Side-chain replacements in a nanobody against a winged helix-turn-helix regulator

The target was a winged helix-turn-helix transcriptional regulator from Pirellulales, possibly a single domain of the protein. All structures and effects described here were computed, not measured.

Target sequence: MSEEAAGKETDLGRWEERARLLRTIAQPIRLMILESLCEGPQCVADINALIAIPQPHLSQHIAALREAKLIACHVNGSLRCYYILKPTLVRRLIRLLSAEHAERERDRAAVIREARRRRESRGPKPGSANRTGG

Starting nanobody: QVQLVESGGGLVQAEGSLRLSCLVSGDIFGFGIMGWYRQAPGKQREFVARIFSNGYKNYADSVRGRFTISKDNSKKTLYLQMGSLQPEDTAVYYCRLLVGDEYWGQGTQVTVSS

A model of the two together, with the target as the first chain:
Amino acid sequence: MSEEAAGKETDLGRWEERARLLRTIAQPIRLMILESLCEGPQCVADINALIAIPQPHLSQHIAALREAKLIACHVNGSLRCYYILKPTLVRRLIRLLSAEHAERERDRAAVIREARRRRESRGPKPGSANRTGG
Amino acid sequence: QVQLVESGGGLVQAEGSLRLSCLVSGDIFGFGIMGWYRQAPGKQREFVARIFSNGYKNYADSVRGRFTISKDNSKKTLYLQMGSLQPEDTAVYYCRLLVGDEYWGQGTQVTVSS
Repeated sequence: MSEEAAGKETDLGRWEERARLLRTIAQPIRLMILESLCEGPQCVADINALIAIPQPHLSQHIAALREAKLIACHVNGSLRCYYILKPTLVRRLIRLLSAEHAERERDRAAVIREARRRRESRGPKPGSANRTGG
Repeated sequence: QVQLVESGGGLVQAEGSLRLSCLVSGDIFGFGIMGWYRQAPGKQREFVARIFSNGYKNYADSVRGRFTISKDNSKKTLYLQMGSLQPEDTAVYYCRLLVGDEYWGQGTQVTVSS
């Protein structure tokens, strides 16, 4: 009878999974494949007509997306057709990437004041001996 | 918020030409699949043409060779050049944008008289 815990896997482990996903999709060809599949399922010949690269290279990109569980395949005879396995994730990602995102600079002094305020609300660490003579 | 506004529809004689425009407003910068669909009275909306982000184009068989889809990313505008128009091309034409989510315009009427 094992009770260990429910403890969570480490936060680092979950961040590694997130980073792996981002590395998988950080490829122009893979983004184009995902974009095209938002239109609906497509068989590999249709994807290759849209994305004119050598077929072994296209197959590698498709395999990576499939391994990451972003797309899935159904086979009917010689026909291999792909669809998006995580549609909410992919649609939101494509939408986010296609939007303009304005930079918002902030005043240096205001940022520093806010950071100090947040630091003070957590309390100083033991052994920190910064005193004002004053 | 994304808005699509079609224009360029109207009444034209058979064998005539029209150019439809669809202006895309909002925080979009041209990433996505754009297209034109049409709906004649009493019929289902049907695909006319689409253009992918890399410029690849598809056309319905009924318009291939007569219609040309294009876009101008700097003006955020999609076009449909319609030539050799026939009465069966009469419909409301809708602009569509797919950028993960799907967006539609309100449509522009095209009427082709004999």

Residues are numbered sequentially along each chain, without an antibody numbering scheme. In the starting model, the nanobody's CDR1 lay along target R95 to E100, where a helix gives way to a loop. CDR2 met target M32, E35, E39 and L50, while CDR3 reached C38, E39, R91 and R95, all in helices. Each round replaced binder residues in the parent sequence, the best design up to that point.

1. The replacements were F31→A and G32→L in CDR1 and F52→Y in CDR2. F31 had rested on target S98, the G32 backbone had hydrogen-bonded to target E35, and F52 had touched target L50. Predicted target engagement fell sharply, and the parent was kept. No reliable pose emerged. Leucine may not have fitted the glycine's space, but the three changes could not be separated.

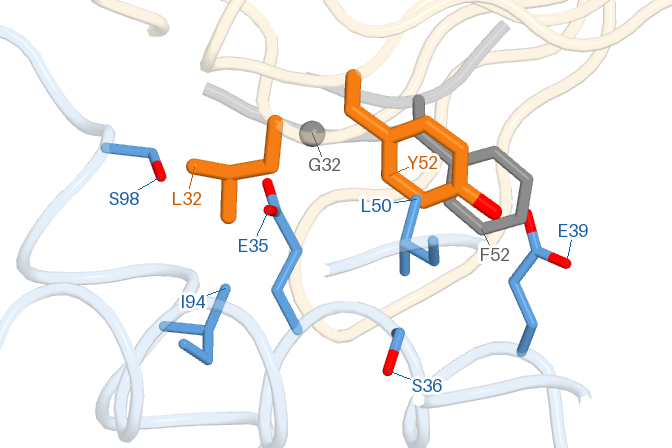
F52→Y and G32→L near target E35, E39, L50 and S98, with old side chains gray, new ones orange and target residues blue. Only one of the repeated predictions is pictured each time, with dashes for its possible hydrogen bonds; some don't hold up in repeat predictions, and the text doesn't count them.

2. R50→P in CDR2 came with G100→P in CDR3. R50 had formed a salt bridge with target E39, while G100 had grazed target C38, R91 and I94. The pair was predicted to strongly disfavor complex formation and was dropped. The model could not place the variant confidently. Losing the charge pair or constraining the backbone with proline could each account for this.

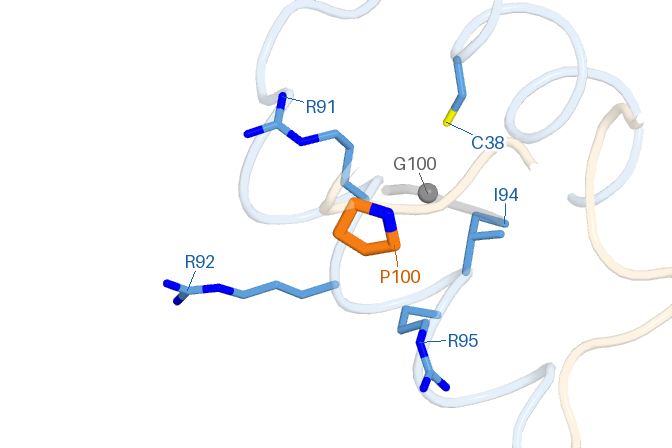
G100→P overlaid on the parent pose, near target C38, R91, I94 and R95.

3. I28→M altered a CDR1 residue lying against target S98, and G100→R altered the glycine beside target R91. This was probably a much worse binder, by prediction, and the parent stayed. No dependable pose was found. An arginine near target R91 and R95 might suffer both crowding and repulsion, though methionine could also have contributed.

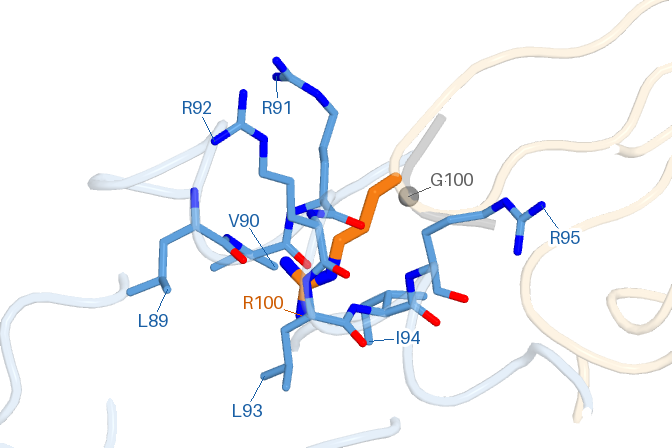
G100→R overlaid on the parent pose, near target R91, R92, I94 and R95.

4. I33→K and S53→Y changed two neighbors of target E35: I33 had packed against it and S53 had hydrogen-bonded to it. Predicted binding deteriorated severely, so neither was retained. The pose was uncertain. Lysine might seem suited to an acidic patch, but any benefit was perhaps outweighed by lost packing or by tyrosine's bulk.

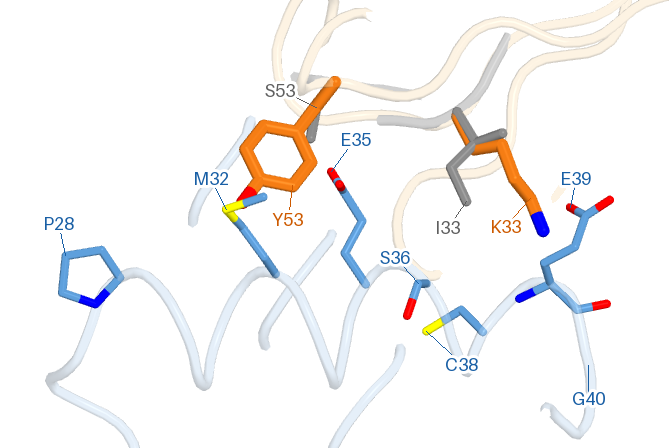
I33→K and S53→Y overlaid on the parent pose, near target M32, E35 and E39.

5. F29→S was paired with L98→F. F29 had touched target E100 and shared a backbone hydrogen bond with target S98, while L98 in CDR3 had covered target C38 and E39. The variant ranked higher for predicted binding and became the parent. S29 kept the old contacts and added a hydrogen bond to the S98 backbone, and F98 packed where leucine had. Binder I33 and R96 gained packing on E39, although D27 and G32 each lost a backbone hydrogen bond. A small hydroxyl plausibly suited the exposed backbone at the helix end, but either replacement could have driven the gain.

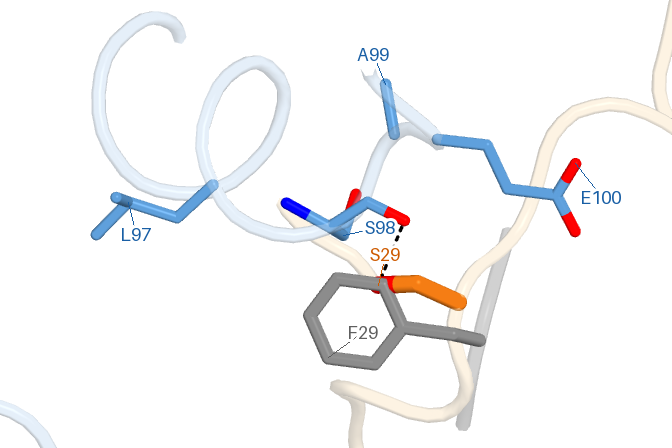
F29→S beside target L97, S98, A99 and E100.

6. Y56→V replaced a CDR2 ring lying on target A49 and L50, and Y103→D replaced a CDR3 residue hydrogen-bonded to target R95. The modelled complex seemed far more loosely bound, and the parent was kept. D103 formed a salt bridge with R95, but V56 reached only L50, and binder V99 lost its backbone hydrogen bond to R95. The new charge pair apparently could not offset these losses.

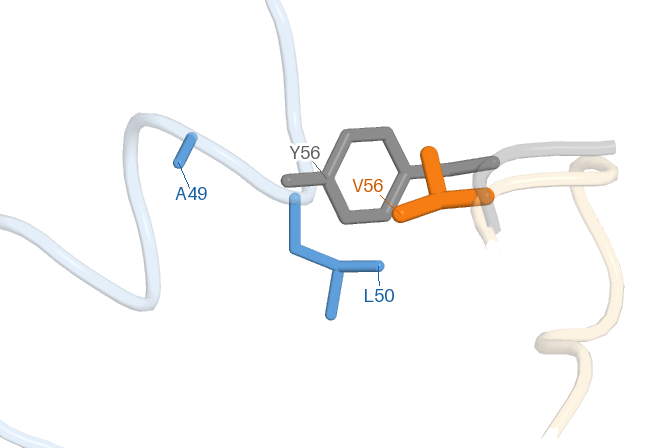
Y56→V beside target A49 and L50.

7. Next came I28→V and F98→Q. I28 now only brushed target R95, S98 and E100, while F98 lay on target C38 and E39. Predicted engagement improved, and both were carried forward. V28 remained peripheral, but Q98 hydrogen-bonded to target E39 and the E35 backbone. An amide probably suited this acidic surface better than a ring, though it was not tested alone. The gain came despite binder D101 losing salt bridges with target R91 and R95.

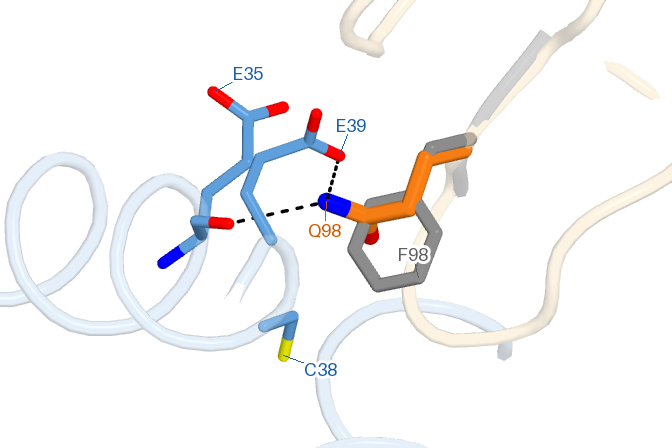
F98→Q beside target E35, C38 and E39.

8. F31→N and V99→F changed two residues resting on target S98, with V99 also bonded backbone to backbone with target R95. Complex formation was predicted to be strongly disfavored, and the parent stood. No convincing pose remained. A ring at 99 may have been too large, or asparagine too polar for position 31.

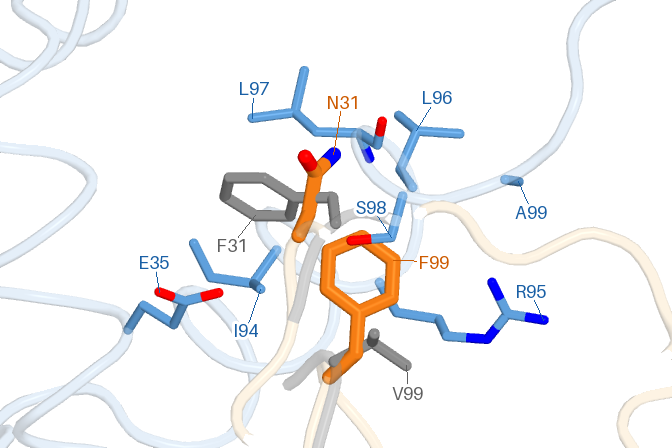
V99→F and F31→N overlaid on the parent pose, near target E35, I94, R95 and S98.

9. G100→I was combined with Y103→D. The glycine had lightly touched target C38, R91, I94 and R95, and the tyrosine had hydrogen-bonded to R95. The prediction was for a much poorer binder, which was discarded. It had no trustworthy pose. Because D103 had allowed a pose in round 6, albeit in a different parent, crowding at 100 was a reasonable suspect.

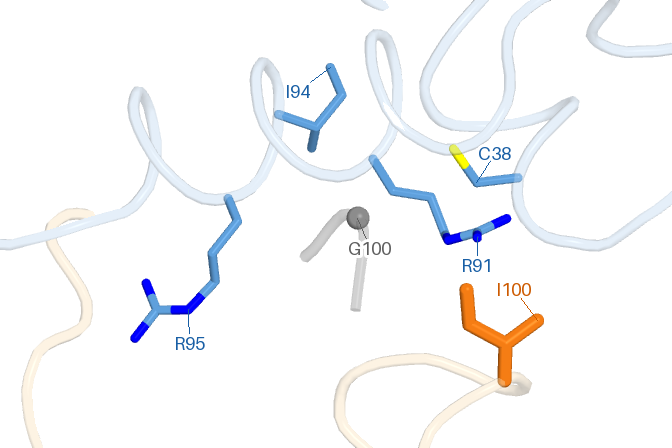
G100→I overlaid on the parent pose, near target C38, R91, I94 and R95.

10. I33→F enlarged a residue packed on target E35 and E39, while Y56→G removed the ring covering target A49 and L50. Predicted binding deteriorated greatly, leaving the parent in place. F33 kept its packing and added a backbone hydrogen bond to E35, but G56 scarcely reached L50, and binder Q98 lost its bond to E39. As in round 6, reduced coverage of the nonpolar patch was a likely cost.

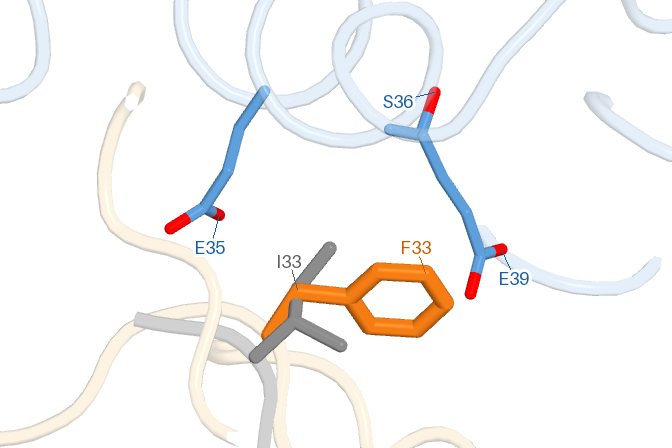
I33→F beside target E35, S36 and E39.

11. The replacements were S53→H, D101→E and Y103→Q. S53 had hydrogen-bonded to target E35 and Y103 to target R95, while D101 had only skimmed target R91 and R95. The variant ranked far below the parent for predicted binding and was set aside. Its placement was unresolved. A larger residue at 53 had also featured in round 4, hinting at limited room without proving it.

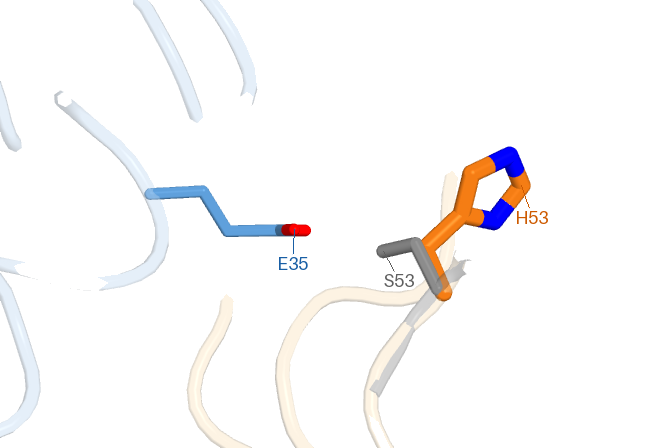
S53→H overlaid on the parent pose, beside target E35.

12. G30→I, F31→L and V99→I came together. G30 had made no stable contact, F31 and V99 had rested on target S98, and V99 had bonded to the target R95 backbone. The modelled complex seemed more tightly bound, making this the new parent. I30 packed on S98 and formed a backbone hydrogen bond with it, while L31 made no lasting contact. I99 preserved valine's interactions, and binder S29 gained a bond to the target A99 backbone. CDR1 may have settled more closely along the helix end, although no single replacement could be credited.

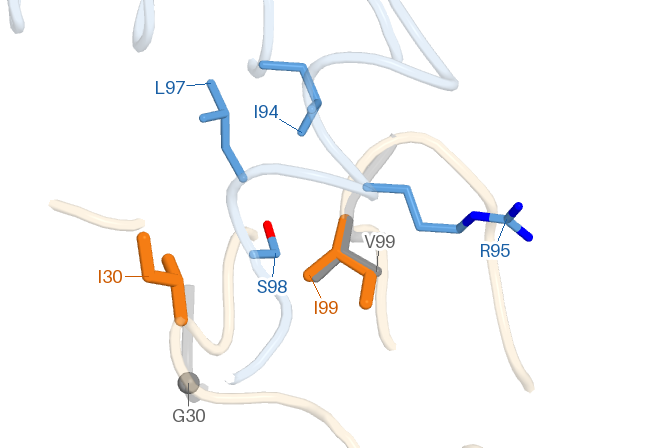
V99→I and G30→I beside target I94, R95, L97 and S98.

13. N54→T was paired with R96→Q. N54 in CDR2 had touched target M32 and hydrogen-bonded to the target L50 backbone, and R96 in CDR3 had formed a salt bridge with target E39. Predicted engagement dropped steeply, so the parent was retained. No pose could be assigned with confidence. Glutamine removed the charge, and threonine may have been too short to preserve the hydrogen bond.

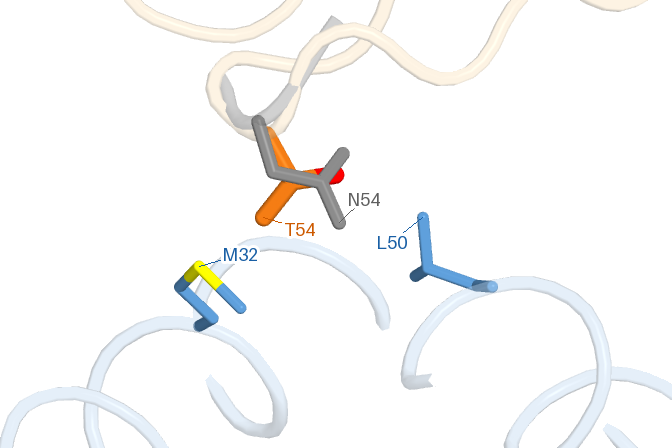
N54→T overlaid on the parent pose, beside target M32 and L50.

14. S29→Y and G100→Y introduced two rings. S29 had hydrogen-bonded to the backbone of target S98 and A99 and touched E100, while the G100 backbone now bonded to target R91. The model strongly disfavored complex formation, and both were rejected. There was no credible pose, as with every other replacement of G100, suggesting a need for glycine's small size or flexibility.

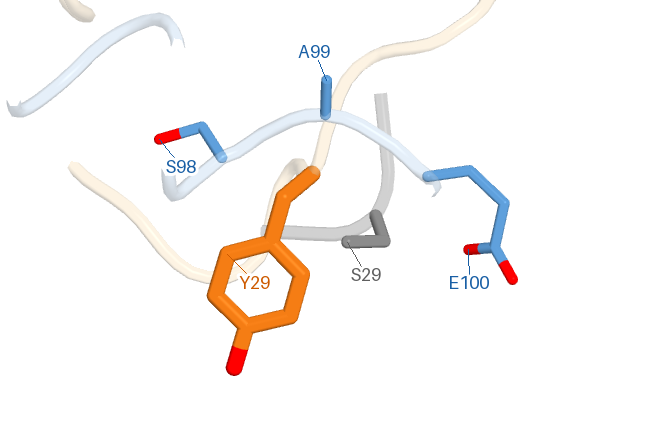
S29→Y overlaid on the parent pose, beside target S98, A99 and E100.

15. S29→Y, at the serine bonded to target S98 and A99, was combined with R96→D, at the arginine paired with target E39. The result was probably a far weaker binder in the model, and the parent remained. Y29 kept the backbone-to-backbone bond but lost serine's additional ones. D96 placed a negative charge near E39, and binder Q98 lost both its hydrogen bonds. Repulsion and lost polar contacts plausibly acted together.

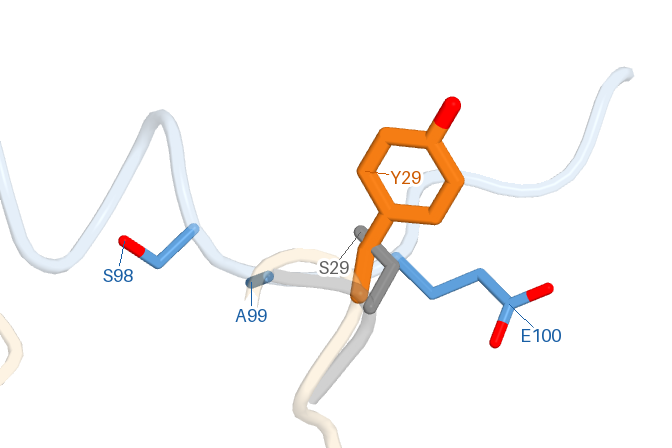
S29→Y beside target S98, A99 and E100.

The best design was the one from round 12, which differed from the start by I28→V, F29→S, G30→I, F31→L, L98→Q and V99→I. It ranked far above the start for predicted binding and had a confidently modelled interface.

Final nanobody: QVQLVESGGGLVQAEGSLRLSCLVSGDVSILGIMGWYRQAPGKQREFVARIFSNGYKNYADSVRGRFTISKDNSKKTLYLQMGSLQPEDTAVYYCRLQIGDEYWGQGTQVTVSS

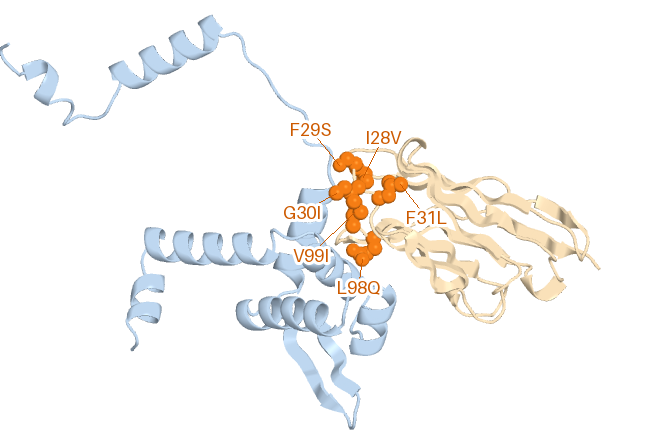
The final complex, with the target pale blue, the binder pale orange and side chains differing from the start as orange spheres.

Because replacements always came in groups, the preferences at individual positions remain inferences. Around target E35 and E39, the predictions favored positive charge from binder R50 and R96, hydrogen bonds from S53 and Q98, and packing from I33. Near target M32, A49 and L50, they favored keeping the F52 and Y56 rings and the N54 amide. Along target R91 to E100, they favored backbone hydrogen bonding, with a small polar serine at binder position 29, isoleucines at 30 and 99, and glycine at 100. They argued against bulky residues at 29, 53 and 100, trimming Y56, removing the positive charges facing E39, and counting on a new salt bridge with R95 to make up for lost contacts.